# Fitting a minibinder to NADH-quinone oxidoreductase subunit E

The binder covers a surface of NADH-quinone oxidoreductase subunit E made of helices and their adjoining loops, where aliphatic and aromatic side chains lie among polar and acidic ones. The structures and binding effects described here all come from computation, not measurement.

Target sequence: MIEDSTKFELTDELKEKIDNILQAHDYDYTQIVGILVEVQEQIPQHYIPKIVAYYIVEKLPNVKLSVIYDCITFYDTLSDKPRGRYPIEVCDSIACKVNNNEFLIDTLRRLLNIDFDTVTYDGKFTLEKVSCFGACDVAPAVKINGTVYGHLDSEEKIRDLLQKFI

Starting binder, 80 residues: GRRIILRITEKGKRNSSKYGRVLMHLELFIKFSQKELKKVRKNPEKRKEVIRKIERNIRKFKRRYPGVDIDELFSIEIVD

The predicted pose of the binder on its target:
């Protein structure tokens, strides 16, 4: 029987990276948001695991764990759950449904082999539903890392877009 | 050049025991935002992007703490 190896492990290598980040911020707890952003970038699924949050609190005793989680849940770029390197944001408003977002969504789910709020096997993508981001004039559209990509009305265009992200 | 100042107001400071956790969260937000603004000081387009993020996050504070008047605890000012 093969045990699932996807559980997160806080390795000595990751501890060293976190320690280097903490040292670069002079162990200054008031920089906790910036620290969390940099630590998250060292983790392949781009989130803050609970064991990592505990490690940071141990090193920064002037900040409570509750404050760390207040920050993680507040900032859009931080997550306490696994997230792909490139979150693909799709508008779920009624206006976008009439502009054929259903085709875009169905194609994305099929090409990426994931559902909403899950991560592709290679860790690259997450598919997210979001409020309207004002791209109705270029619908069907997605937003990836703040950039809007529109006119996604064919599978070929969607495949071409996905290939741009390494 | 022009500077953007983010700070806790005098009312916020005087009422720190009443608003404790909210004020701590705001102080951390201020520290992070000021550092982000400093990083992009010489890049007008990235500076505009950082300012938009700050404004969006202020709206998120108001939604997260609806019983608290964030505008009385926190200010943003442009200084010549």
């Amino acid at each position: 029987m093969i045990e699932d190896s996807t559980k997160f492990e806080l390795t000595d290598e990751l501890k060293e990276k976190i320690d280097n980040i903490l040292q670069a911020h002079d162990y200054d707890y008031t920089q906790i948001v910036g620290i969390l952003v940099e630590v998250q970038e060292q983790i392949p699924q781009h989130y803050i695991p609970k064991i990592v949050a505990y490690y940071i609190v141990e090193k920064l005793p002037n900040v409570k764990l509750s404050v760390i989680y207040d920050c993680i849940t507040f900032y859009d770029t931080l997550s306490d759950k696994p997230r792909g390197r490139y979150p693909i944001e799709v508008c779920d408003s009624i206006a976008c449904k009439v502009n054929n977002n259903e085709f875009l969504i169905d194609t994305l789910r099929r090409l990426l082999n994931i559902d909403f709020d899950t991560v592709t096997y290679d860790g690259k993508f997450t598919l997210e539903k979001v409020s309207c981001f004002g791209a109705c004039d270029v619908a069907p559209a997605v937003k990836i890392n703040g950039t809007v990509y529109g006119h996604l009305d064919s599978e070929e265009k969607i495949r071409d877009l996905l290939q741009k992200f390494i | 050049g022009r500077r953007i100042i983010l700070r806790i107001t005098e009312k916020g400071k005087r009422n720190s025991s009443k608003y404790g956790r909210v004020l701590m969260h705001l102080e951390l937000f201020i520290k992070f935002s000021q550092k982000e603004l400093k990083k992009v000081r010489k890049n007008p387009e990235k500076r505009k992007e950082v300012i938009r993020k700050i404004e969006r996050n202020i709206r998120k504070f108001k939604r997260r703490y609806p019983g608290v008047d964030i505008d009385e605890l926190f200010s943003i000012e442009i200084v010549d």

The binder's first helix lays Met24, Leu28, Phe29 and Phe32 against target residues that include Ile32, Val33, Val67 and Tyr75. Its second helix gathers Asn57, Lys60 and Phe61 around target Phe74. Each step modifies the best design so far and is judged against it.

## 1. Lys60Leu

The bottom line on Lys60Leu is much poorer predicted binding. On the second helix, the binder's lysine rests against target Phe74, hydrogen-bonds to that residue's backbone and forms a salt bridge with target Asp76. Leucine can supply neither polar interaction, a likely cause of the loss, although the variant cannot be placed reliably on the target.

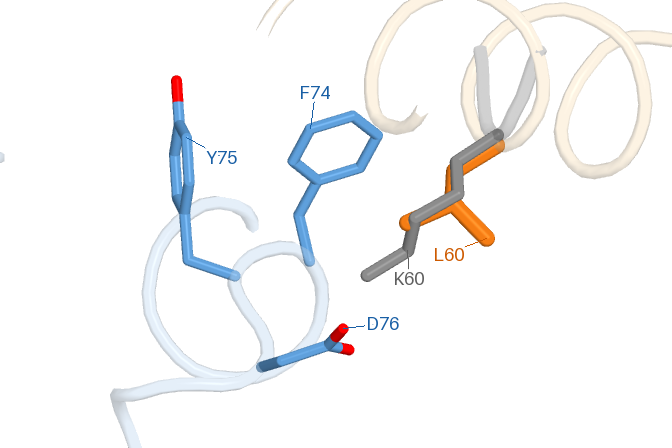
Lys60Leu, overlaid on the earlier pose, with the old side chain gray, the new one orange and target Phe74, Tyr75 and Asp76 blue. Throughout, dashed lines are the polar contacts of just the one model drawn; only those that persist from model to model count as bonds in the text.

## 2. Phe29Leu

If Phe29Leu is introduced, binding is expected to weaken. Phenylalanine on the first helix lies against target Tyr75, while leucine touches both Tyr75 and Phe74. The extra neighbor brings no advantage, perhaps because a phenyl ring fits this spot more closely.

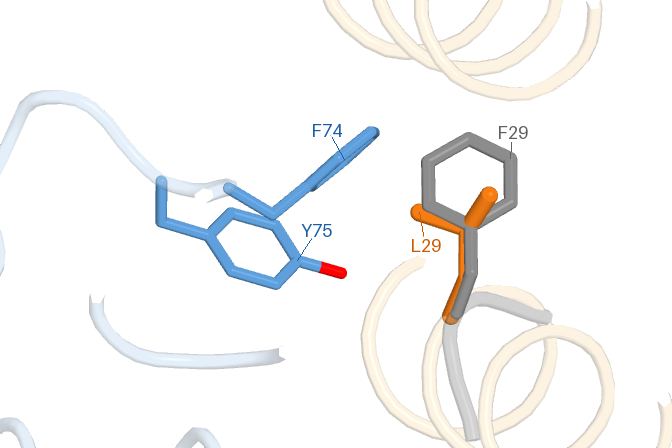
Phe29Leu beside target Phe74 and Tyr75.

## 3. Arg21Asn

The predicted outcome of Arg21Asn is essentially unchanged affinity. The first helix gives up a salt bridge to target Asp70, and the shorter asparagine finds no lasting partner. Binder Arg64 meanwhile gains contact with target Phe74, so the bridge may be either dispensable or compensated. The change is not kept.

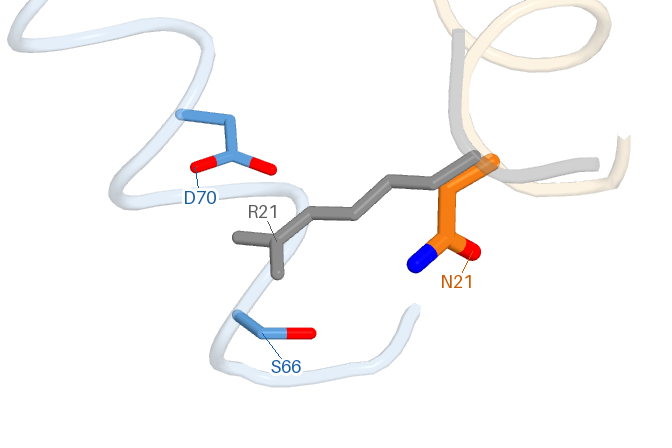
Arg21Asn with target Ser66 and Asp70.

## 4. Lys60Phe

For the Lys60Phe variant, computed affinity declines sharply. No dependable bound arrangement emerges. A ring might seem a natural partner for target Phe74, but it cannot reproduce lysine's backbone hydrogen bond or its charge pairing with target Asp76.

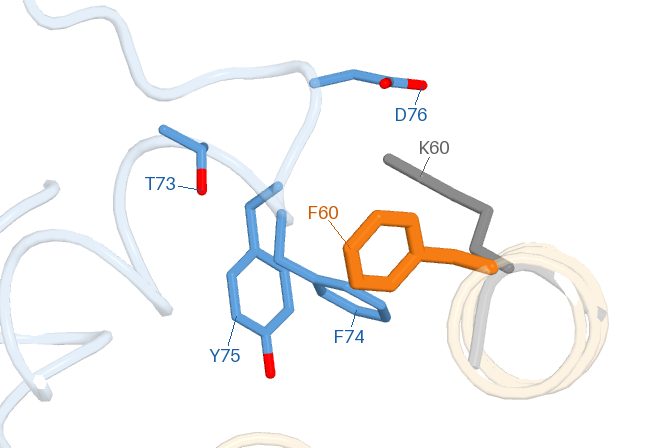
Lys60Phe, overlaid on the earlier pose, with target Thr73, Phe74, Tyr75 and Asp76.

## 5. Asp80Asn

The bottom line on Asp80Asn is that modelled binding is about the same. This loop residue ends the binder chain, and neither the acid nor the amide holds a contact with the target. The starting design remains the best so far.

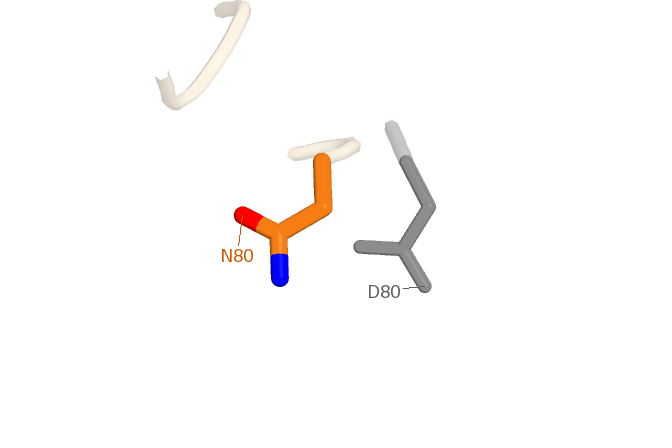
Asp80Asn, with no target residue near enough to draw.

## 6. Lys60Arg

If Lys60Arg is introduced, binding is predicted to weaken. Arginine retains the packing and backbone hydrogen bond at target Phe74 and the salt bridge to Asp76, so the contacts do not explain the decline. Its broader charged group may fit less comfortably than lysine's compact tip.

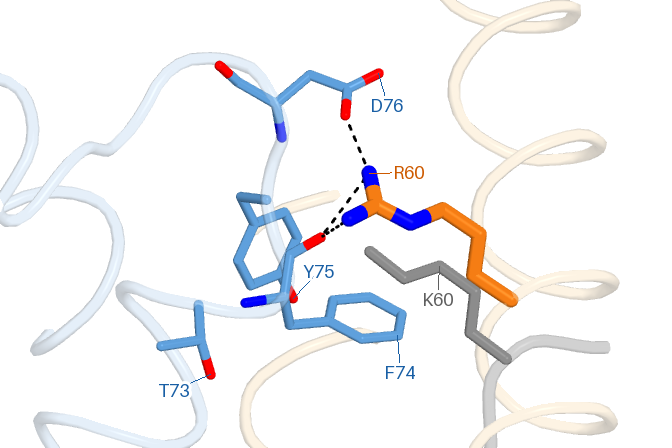
Lys60Arg near target Thr73, Phe74, Tyr75 and Asp76.

## 7. Phe32Gln

For Phe32Gln, the prediction is little change in affinity. The first-helix phenylalanine covers target Val33, Gly34 and Tyr75, of which glutamine keeps only Val33. Binder Phe29 also loses Tyr75, but binder Met24 and Leu28 now reach target Tyr29, possibly offsetting these losses. Phenylalanine stays.

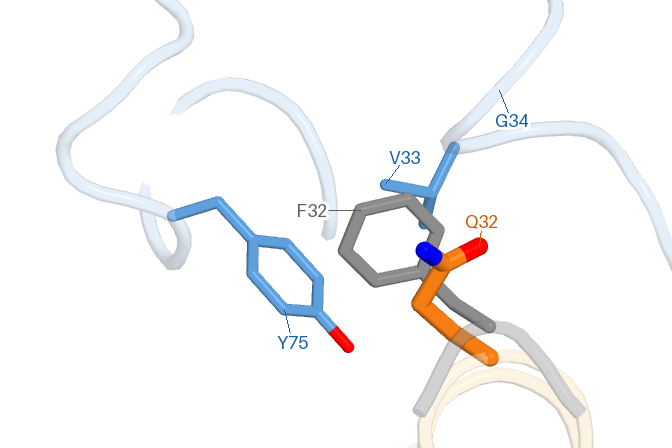
Phe32Gln with target Val33, Gly34 and Tyr75.

## 8. Lys60Ile

For the Lys60Ile variant, predicted affinity falls steeply. As with leucine and phenylalanine, the binder's placement becomes uncertain. The shared result suggests that nonpolar bulk cannot replace lysine's polar links to target Phe74 and Asp76.

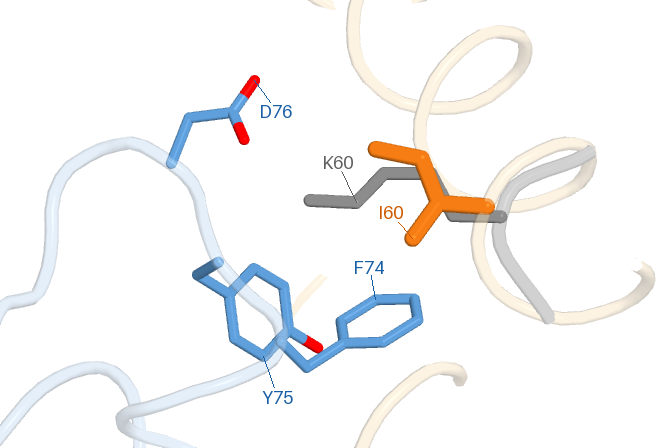
Lys60Ile, overlaid on the earlier pose, beside target Phe74, Tyr75 and Asp76.

## 9. Phe32Tyr

The bottom line on Phe32Tyr is improved predicted binding. Tyrosine meets the same target residues as phenylalanine, Val33, Gly34 and Tyr75, so no new contact accounts for the gain. Since glutamine is tolerated, the site may welcome some polarity, which tyrosine offers while preserving the ring. The change is carried forward.

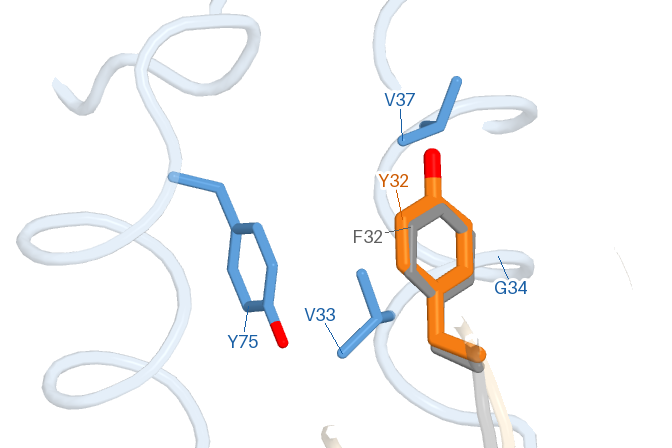
Phe32Tyr with target Val33, Gly34, Val37 and Tyr75.

## 10. Phe29Trp

If Phe29Trp is added, binding is expected to weaken. Either ring rests on target Tyr75, and the contacts reveal no cause. Together with the leucine result, this hints at a preference for phenylalanine's size and shape, and Phe29 is retained.

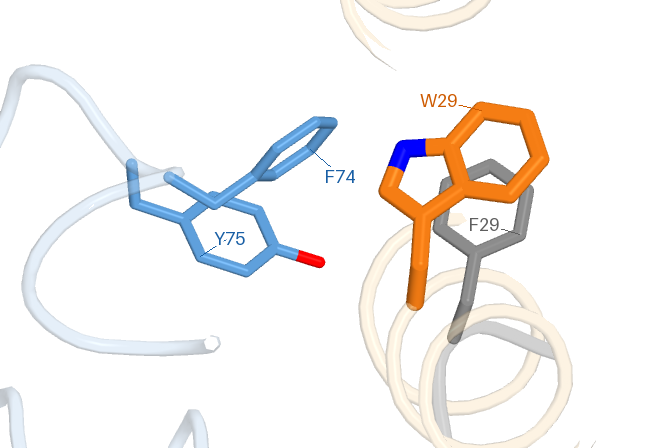
Phe29Trp beside target Phe74 and Tyr75.

## 11. Lys35Arg

The predicted outcome of Lys35Arg is a gain of affinity. Arginine preserves this first-helix position's hydrogen bond to target Gln31 and also lies against target His25, while binder Tyr32 gains target Val37. The flat guanidinium group is well suited to meeting a ring, and the added packing plausibly explains the gain. Arg35 joins Tyr32 in the best design so far.

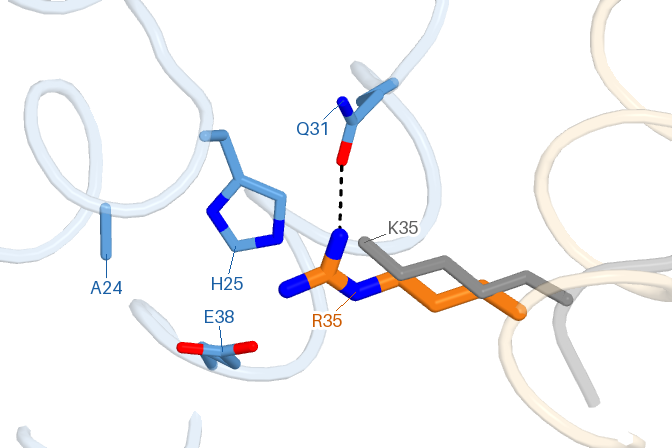
Lys35Arg with target Ala24, His25, Gln31 and Glu38.

## 12. Lys31Arg

For the Lys31Arg variant, modelled affinity declines. In the best design so far, this first-helix lysine forms a salt bridge with target Asp28, hydrogen-bonds to Thr30 and touches both Thr30 and Gln31. Arginine keeps only the Thr30 interactions, and binder Arg64 loses its packing against target Phe74. Conserving charge appears insufficient, and lysine stays.

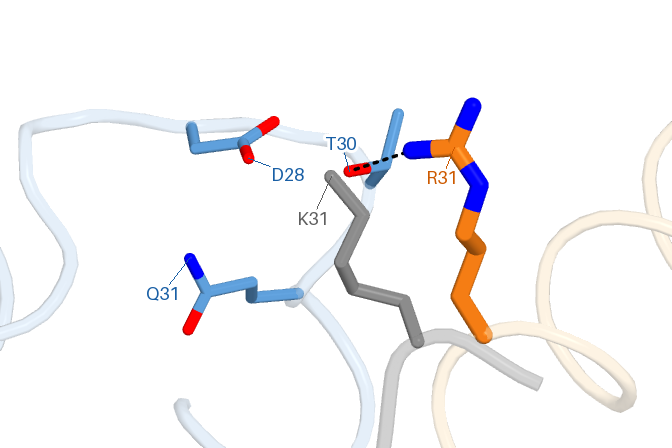
Lys31Arg near target Asp28, Thr30 and Gln31.

## 13. Leu28Arg

The bottom line on Leu28Arg is far poorer computed binding. Leucine sits against target Thr30 and Ile32, whereas arginine retains only Ile32. Along the same helix, binder Arg21 and His25 lose their polar bonds to target Asp70, and binder Met24 loses target Val67. A long, charged side chain in this largely nonpolar spot probably disturbs the seating of the helix.

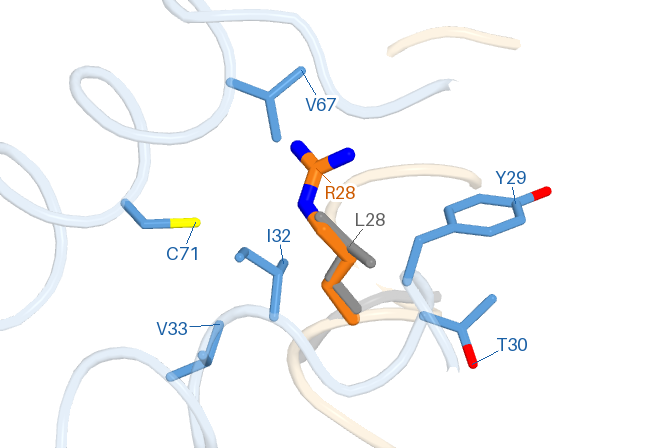
Leu28Arg among target Tyr29, Thr30, Ile32, Val33, Val67 and Cys71.

## 14. Phe61Trp

If Phe61Trp is introduced, binding is predicted to weaken. Both rings contact target Phe74 from the second helix. With tryptophan, however, binder Arg64 loses a hydrogen bond to the backbone of target Asp70, and binder Lys31 no longer packs against target Thr30. The larger ring may shift the binder, and it is not kept.

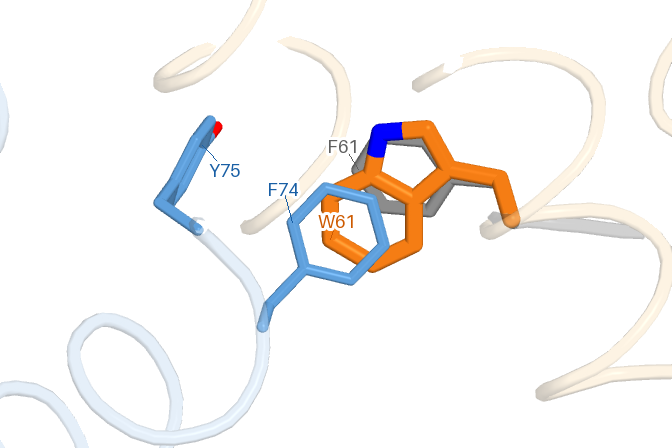
Phe61Trp beside target Phe74 and Tyr75.

## 15. Arg35Tyr

For Arg35Tyr, the predicted outcome is roughly unchanged affinity. Tyrosine keeps contact with target His25, adds Gly34 and hydrogen-bonds to Glu38 in place of Gln31. Binder Lys31 also loses touch with target Gln31. The exchanges seem to balance, and Arg35 stays.

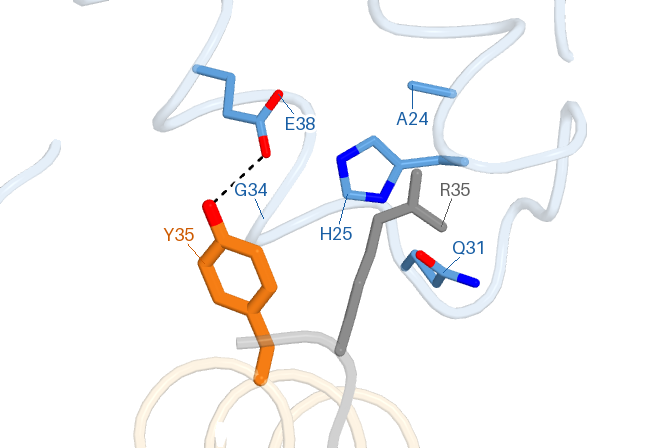
Arg35Tyr with target Ala24, His25, Gln31, Gly34 and Glu38.

## What the target wants from a binder

The best design overall carries Phe32Tyr/Lys35Arg. It is predicted to bind far better than the starting design, through a confidently modelled interface.

Final sequence: GRRIILRITEKGKRNSSKYGRVLMHLELFIKYSQRELKKVRKNPEKRKEVIRKIERNIRKFKRRYPGVDIDELFSIEIVD

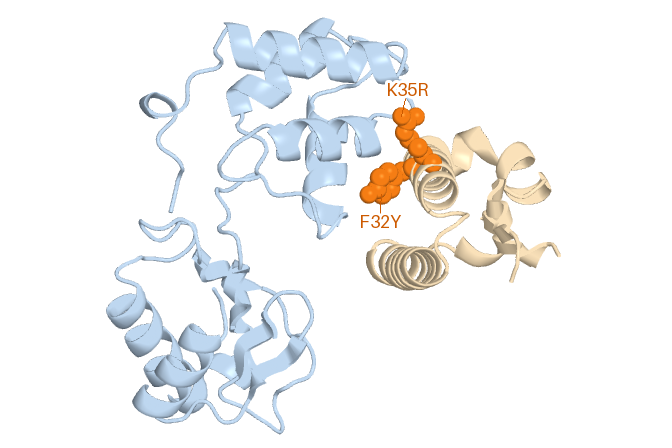
The final complex, with the target pale blue, the binder pale orange and the Phe32Tyr/Lys35Arg side chains as orange spheres.

On the binder's first helix, the predictions favor leucine at 28 against target Thr30 and Ile32, phenylalanine at 29 against Tyr75, and tyrosine at 32 across Val33, Gly34, Val37 and Tyr75. They prefer lysine at 31 beside target Asp28. At 35, they favor a side chain that reaches target His25 and offers a hydrogen bond, as arginine and tyrosine both do.

On the second helix, the predictions favor phenylalanine at 61 against target Phe74 and especially lysine at 60, which engages both the Phe74 backbone and Asp76. Binder positions 21 and 80 appear less demanding, since each tolerates asparagine.

The changes most worth avoiding, by predicted cost, are nonpolar residues at 60 and arginine at 28. Even conservative changes are disfavored: arginine at 31 or 60, leucine at 29, and tryptophan at 29 or 61. At these sites, shape appears to matter alongside chemical class.